The target is a phasin domain-containing protein from Hyphomicrobiales.

Target sequence: MSKKLKIVQTPATEMPAEVTQFAQNSVDQAQAAFDKASDLAHSNMQYVDAVAGAFKARAADIQLKAMEIAQTNMNSAFTYMRMAFAVKDPSEFLTLNQEFTRDQLAAYSRQASELTELSLRLAQETVKPAQESMLKSFGDLGKALAA

Starting minibinder sequence: DLLDDFAKELKKNPDNADEIFIKYDKIFQKELKKQLKEIKKEYKKLIKEAKKKGDDDEVFFFQLGFYFRVYFLFYSFLQKLFNLIFRYLLFISS

This is the structural model for those sequences.
């Protein structure tokens, strides 16, 4: 397990050790629960027998890439939250949040480009009903992100 | 709004700030666990029905949907915890 952060500076403005420990345990429990649910989802998704035509292969590529992106973003979010418990005052906390937000927007831009490229290849290789199914899946994802 | 309730409770009971933080973290954790259980139950049923039909594409789609529902649930929890920490730090720094 990761090494616990030691609060060694400016005790008047720091979170008390008891609060920090409880909050870090809360994040650890949440990450463990997420990892377990993620493993459950992945255990039934090794769909190597999907030898159907180009549509199913492309659709699976897009969906697996989206899961990879989401996993990376979630791991970054847990890392950021652990760093937040080490900061000593609201200005450092806001600075950390601004840096995280900037990094996430840059990653999001690259990730959106990757998904767009895969979606265009699918549109070039497939029949109309398959295209409609893919567009619905992206629409549902977009609604979830907007929520 | 629970975050507003948290801030009001801190102002009323400044000597109990640590206990109040823990209280609201517990509330968010209970909500997370409850909603995760509901999502698992819903998707377990959907996947079971898809397997009974022999529809491997539907099984794949529902597993994907389950993953993203869980992803956004946990992301929402982290946003709530972030705001809880921020309001707590703002209070003890004032």

All structures and binding outcomes here are computed predictions, with no experiment behind them.

## Step 1: Lys51

The first mutation takes lysine 51 to arginine, in the binder's second helix. The lysine has no lasting contact with the target. The change presumably leaves predicted binding on par with the starting design, so it is not kept. Arg51 only grazes target Asn44, and trading one positive side chain for another here probably offers little.

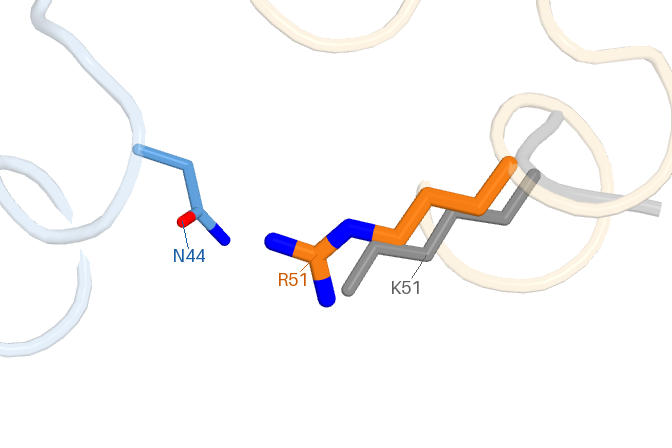
Lysine 51 to arginine near target Asn44, with the old side chain gray, the new one orange and the target blue. The close-ups each come from a single predicted structure, whose polar contacts are dashed; some don't hold up in repeat predictions, and the text doesn't count them.

## Step 2: Phe21

Binder Phe21, also in helix 2, rests on target Val19 and Ala23. Following the mutation of phenylalanine 21 to tyrosine, the target is predicted to be bound about as well as before. Tyr21 keeps both partners, which suggests that the ring does the work and the hydroxyl adds little. Phe21 stays.

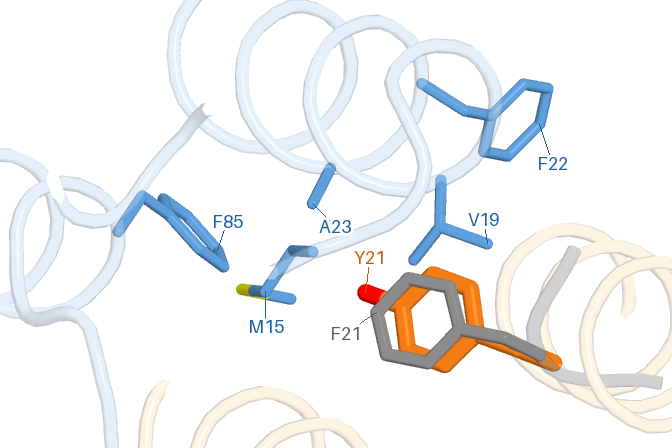
Phenylalanine 21 to tyrosine, with target Val19, Phe22 and Ala23.

## Step 3: Ile22, Leu78 and Leu89

This step changes isoleucine 22 to leucine, leucine 78 to phenylalanine and leucine 89 to glutamate. Binder Ile22 touches target Phe22. In binder helix 3, Leu78 lies against target Ala77, Phe78 and Met81, and Leu89 against target Met15 and Phe93.

Once all three are in the sequence, predicted affinity is far lower, and they are discarded. The binder cannot be placed reliably, so its new contacts are unknown. Crowding at 78 or a charge among nonpolar groups at 89 could be responsible, but no mutation can be singled out.

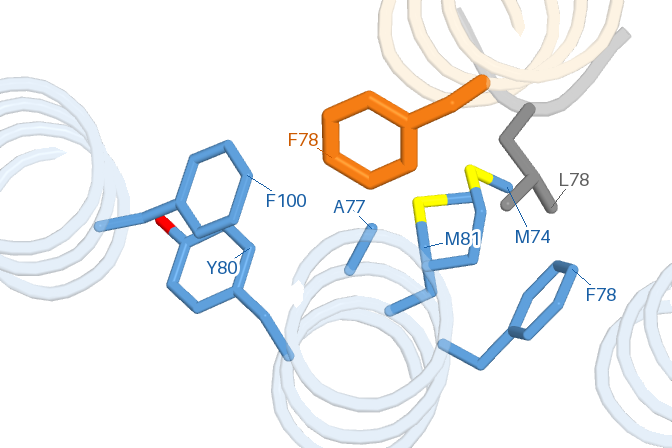
Leucine 78 to phenylalanine, with target Ala77, Phe78 and Met81.

## Step 4: Leu64

Binder Leu64, in helix 3, contacts target Gln63 and Met67. Mutating leucine 64 to arginine probably impairs binding, according to the prediction, and the leucine stays. No dependable bound structure emerges. A long, charged side chain may be hard to accommodate beside the target's methionine.

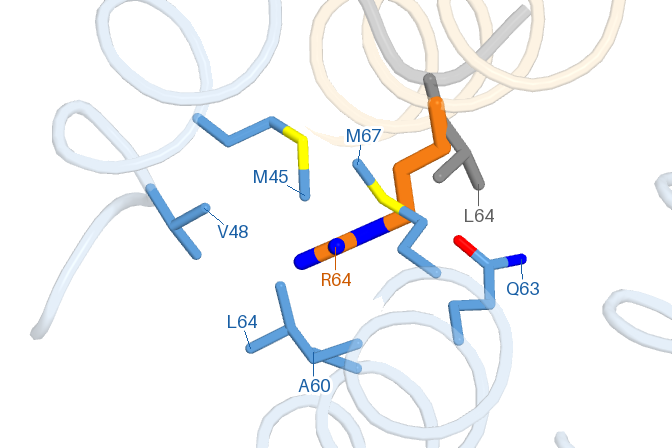
Leucine 64 to arginine, with target Met45, Gln63 and Met67.

## Step 5: Leu89

The mutation under evaluation is leucine 89 to tryptophan, late in helix 3, where the leucine meets target Met15 and Phe93. The result is a tighter predicted binder, which becomes the best design so far.

Trp89 keeps both partners, reaches target Asp89 and Pro90, and hydrogen-bonds to the backbone of target Thr13. Binder Leu81 gains target Phe85, while binder Ile85, Phe86 and Leu90 lose some packing. The indole's broad face and NH donor likely outweigh those losses.

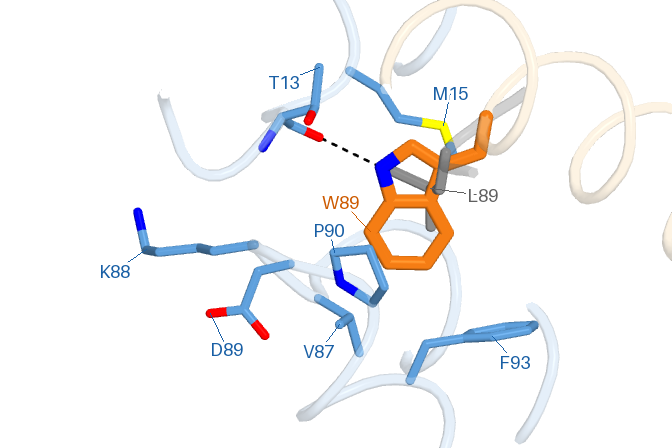
Leucine 89 to tryptophan, with target Thr13, Met15, Asp89, Pro90 and Phe93.

## Step 6: Phe21, Phe74 and Tyr88

The mutations are phenylalanine 21 to tyrosine, phenylalanine 74 to tryptophan and tyrosine 88 to histidine. Binder Phe21 touches target Val19 and Ala23, Phe74 sits among target Ala30, Ala33, Phe34 and Met74, and Tyr88 covers target Pro16 and Val19.

In predicted binding, the combination is far inferior to the best design so far and is dropped. Its placement on the target is uncertain. Since Tyr21 alone is tolerated in step 2, suspicion falls on excess bulk at 74, a smaller polar ring at 88, or both.

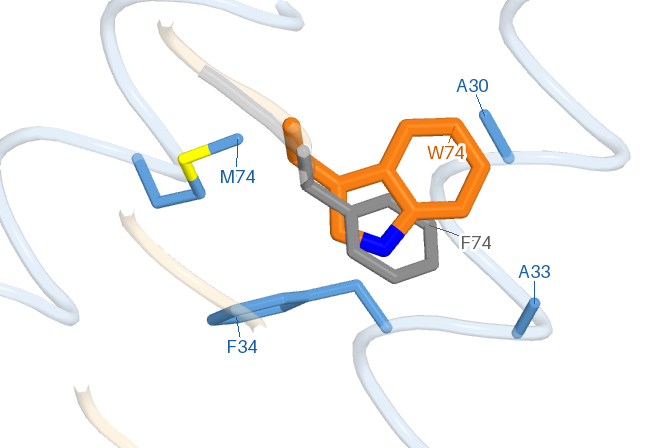
Phenylalanine 74 to tryptophan, laid onto the earlier design's pose, with target Ala30, Ala33, Phe34 and Met74.

## Step 7: Tyr75

Binder Tyr75, midway along helix 3, leans on target Met74. After mutating tyrosine 75 to phenylalanine, the target is expected to be held about equally well. Phe75 meets the same methionine, so the hydroxyl appears dispensable. The change is not carried forward.

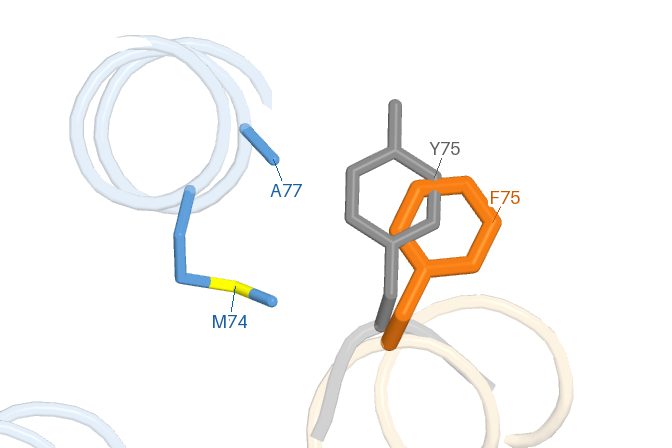
Tyrosine 75 to phenylalanine, with target Met74 and Ala77.

## Step 8: Leu78

Next comes leucine 78 to lysine, replacing a side chain that lies against target Ala77 and Phe78. With lysine in the sequence, computed affinity is far lower, and Leu78 stays. There is no trustworthy complex to inspect, but the likely cost is stripping water from a charged group to bury it against a nonpolar surface.

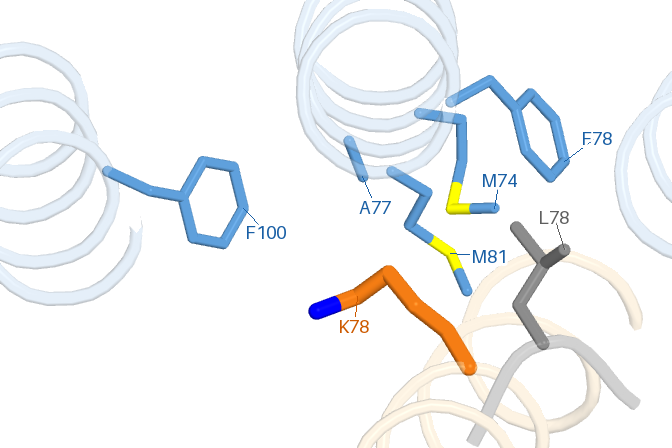
Leucine 78 to lysine, with target Met74, Ala77, Phe78 and Met81.

## Step 9: Leu64, Tyr67 and Ile85

Helix 3 receives leucine 64 to glycine, tyrosine 67 to phenylalanine and isoleucine 85 to leucine. Binder Leu64 touches target Met45, Gln63 and Met67, and Ile85 touches target Met15 and Phe85. Binder Tyr67 nestles among target Phe34, Ser38, Ala41, His42, Met67 and Ala70, hydrogen-bonding to target Gln71 and the backbones of Met67 and Gln71.

Together the mutations are predicted to improve binding, and all are carried forward. Gly64 scarcely reaches the leucine's partners. Phe67 gives up the hydrogen bonds but keeps its neighbors, and Leu85 adds target Ala84. Binder Phe60 gains a backbone hydrogen bond to target Gln63, and binder Phe61 reaches target Ala59. Less bulk may let the helix settle more snugly, though the credit cannot be divided among the three.

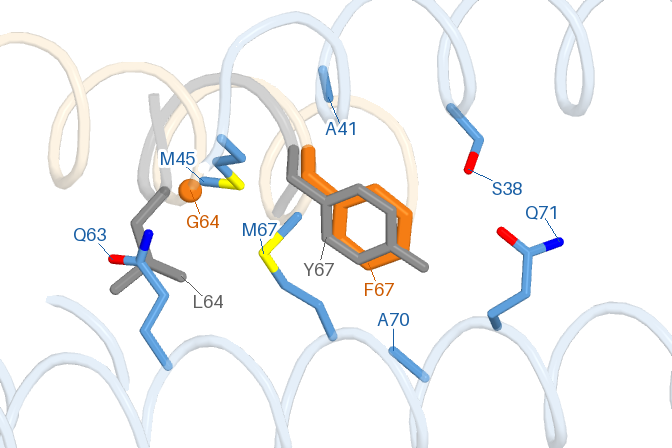
Tyrosine 67 to phenylalanine and leucine 64 to glycine, with target Ser38, Ala41, Met45, Gln63, Met67 and Gln71.

## Step 10: Phe72

Here the test is phenylalanine 72 to tyrosine, at a helix 3 position touching the target's last residue, Ala147. The resulting binder is modelled as about as tight as the best design so far and is not adopted. Tyr72 adds target Ala144, and binder Tyr43 hydrogen-bonds to target Lys136. However, binder Leu85 and Trp89 lose target Ala84 and Pro90, respectively, so gains and losses may cancel.

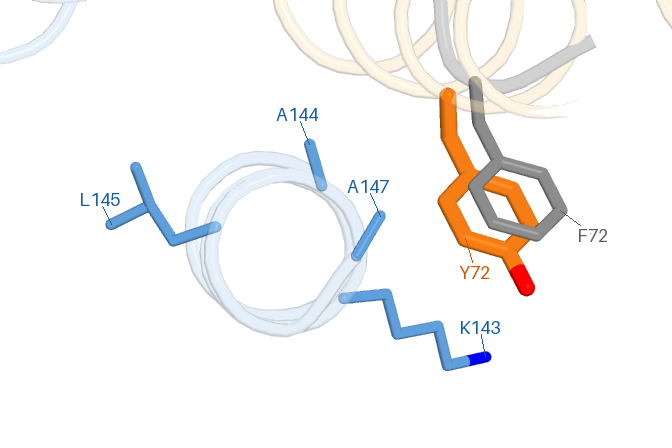
Phenylalanine 72 to tyrosine, with target Ala144 and Ala147.

## Step 11: Phe66

Binder Phe66, in helix 3, spans target Ala37, Leu40 and Ala41. Changing phenylalanine 66 to methionine makes the design inferior in predicted binding, so the ring stays. Met66 loses target Ala37, while binder Gln63 trades packing against target Met45 for a hydrogen bond to target Ser43. A narrow, flexible chain probably covers this patch less well than a flat ring.

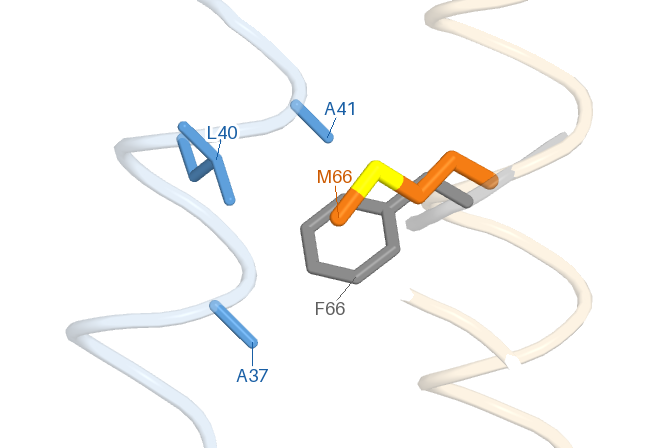
Phenylalanine 66 to methionine, with target Ala37, Leu40 and Ala41.

## Step 12: Ile22, Gln63 and Phe86

This step combines isoleucine 22 to arginine, glutamine 63 to asparagine and phenylalanine 86 to leucine. Binder Ile22 contacts target Glu18 and Phe22, and Phe86 contacts target Phe93. Binder Gln63 touches target Met45 and hydrogen-bonds to the backbone of target Ser43.

Following these mutations, the target is predicted to be bound less well, and none is kept. Arg22 retains only target Phe22, and Leu86 has no stable partner. Asn63 hydrogen-bonds to target Asn44 and the backbone of Ala41. Binder Ile47 and Lys51 also engage target Asn44, but binder Phe60 and Phe61 lose packing. The new polar contacts may not repay the lost nonpolar burial.

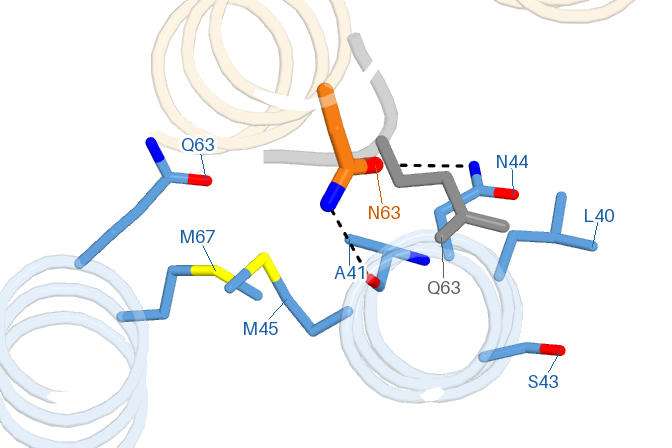
Glutamine 63 to asparagine, with target Ala41, Ser43, Asn44 and Met45.

## Step 13: Asp18

The mutation is aspartate 18 to serine, in helix 2, where the aspartate lies against target Pro16 and Val19. Once serine is in place, predicted affinity is higher, and this becomes the best design so far.

Ser18 only brushes those residues, and binder Phe86 loses target Phe93, so the contacts do not explain the gain. Removing a negative charge may help, since Asp18 borders nonpolar groups and, in the starting design, sits close to the like charge of target Glu18.

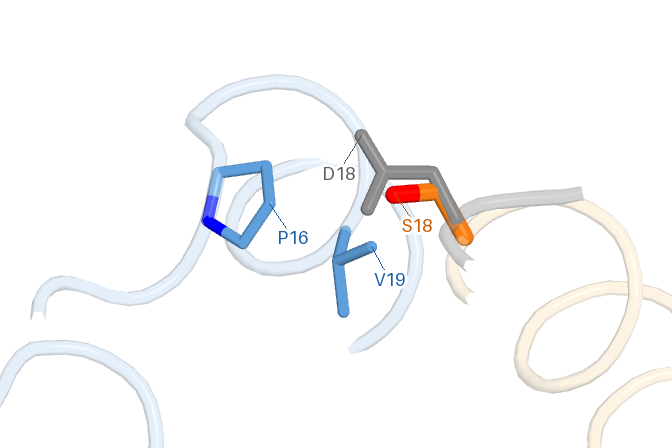
Aspartate 18 to serine, with target Pro16 and Val19.

## Step 14: Gln29, Gln63 and Tyr75

The mutations are glutamine 29 to serine, glutamine 63 to asparagine and tyrosine 75 to leucine. Binder Gln29, in helix 2, hydrogen-bonds to target Ser26, Gln63 touches target Asn44 and Met45, and Tyr75 touches target Met74.

The set is expected to impair binding and is rejected. Ser29 loses the hydrogen bond, while Leu75 keeps its partner. As in step 12, Asn63 bonds to target Ala41 and Asn44, and binder Phe60 and Phe61 lose contacts. The repetition hints that the shorter amide shifts the interface unfavorably, although Asn63 is never tested alone.

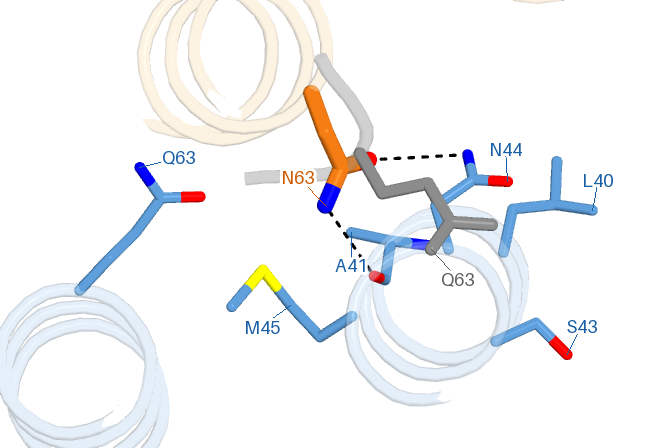
Glutamine 63 to asparagine, with target Leu40, Ala41, Asn44 and Met45.

## Step 15: Gln29, Phe60 and Leu90

Under evaluation are glutamine 29 to serine, phenylalanine 60 to leucine and leucine 90 to isoleucine. Binder Gln29 bonds to target Ser26, and Leu90 has no regular partner. Binder Phe60, early in helix 3, contacts target Met45, Tyr47, Ala60, Gln63 and Leu64.

The result is a far looser predicted binder than the best design so far and is set aside. Ser29 hardly reaches target Ser26, and Ile90 remains unengaged. Leu60 preserves the backbone hydrogen bond to target Gln63 but packs only against target Met45, and binder Phe61 loses its partners. Loss of this aromatic cluster is a plausible cause, though not an isolated one.

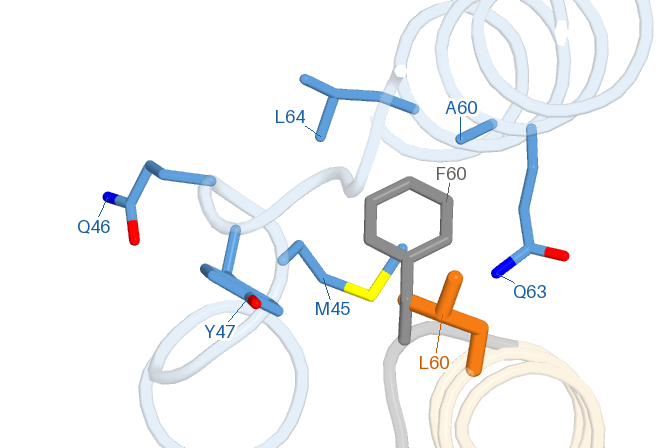
Phenylalanine 60 to leucine, with target Met45, Tyr47, Ala60, Gln63 and Leu64.

## What the predictions favor

The best design overall comes from step 13 and is predicted to bind far better than the start. It carries Ser18, Gly64, Phe67, Leu85 and Trp89.

Final sequence: DLLDDFAKELKKNPDNASEIFIKYDKIFQKELKKQLKEIKKEYKKLIKEAKKKGDDDEVFFFQGGFFFRVYFLFYSFLQKLFNLLFRYWLFISS

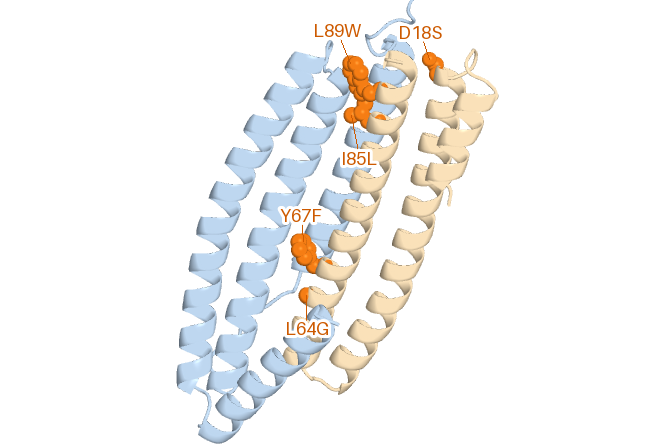
The final complex, with the target pale blue, the binder pale orange and side chains that differ from the start as orange spheres.

The predictions favor a long hydrophobic face on binder helix 3. Aromatic rings at 60, 61, 66, 67 and 74 and leucines at 78 and 85 meet a target surface rich in alanine, methionine and phenylalanine. Tryptophan is preferred at 89, although only its contacts with target Met15 and Asp89 persist in the final model. Helix 2 contributes nonpolar side chains at 21 and 22 and hydrogen bonds from 25 and 29 to target Ser26, and it does better with a small, neutral serine than with aspartate at 18.

A ring hydroxyl at binder position 21, 72 or 75 matters little. The predictions argue against positive charge at 64 or 78 and against methionine at 66. Less certainly, because the evidence comes from combined mutations, they discourage shortening binder Gln63, enlarging Phe74 or giving up the ring of Phe60.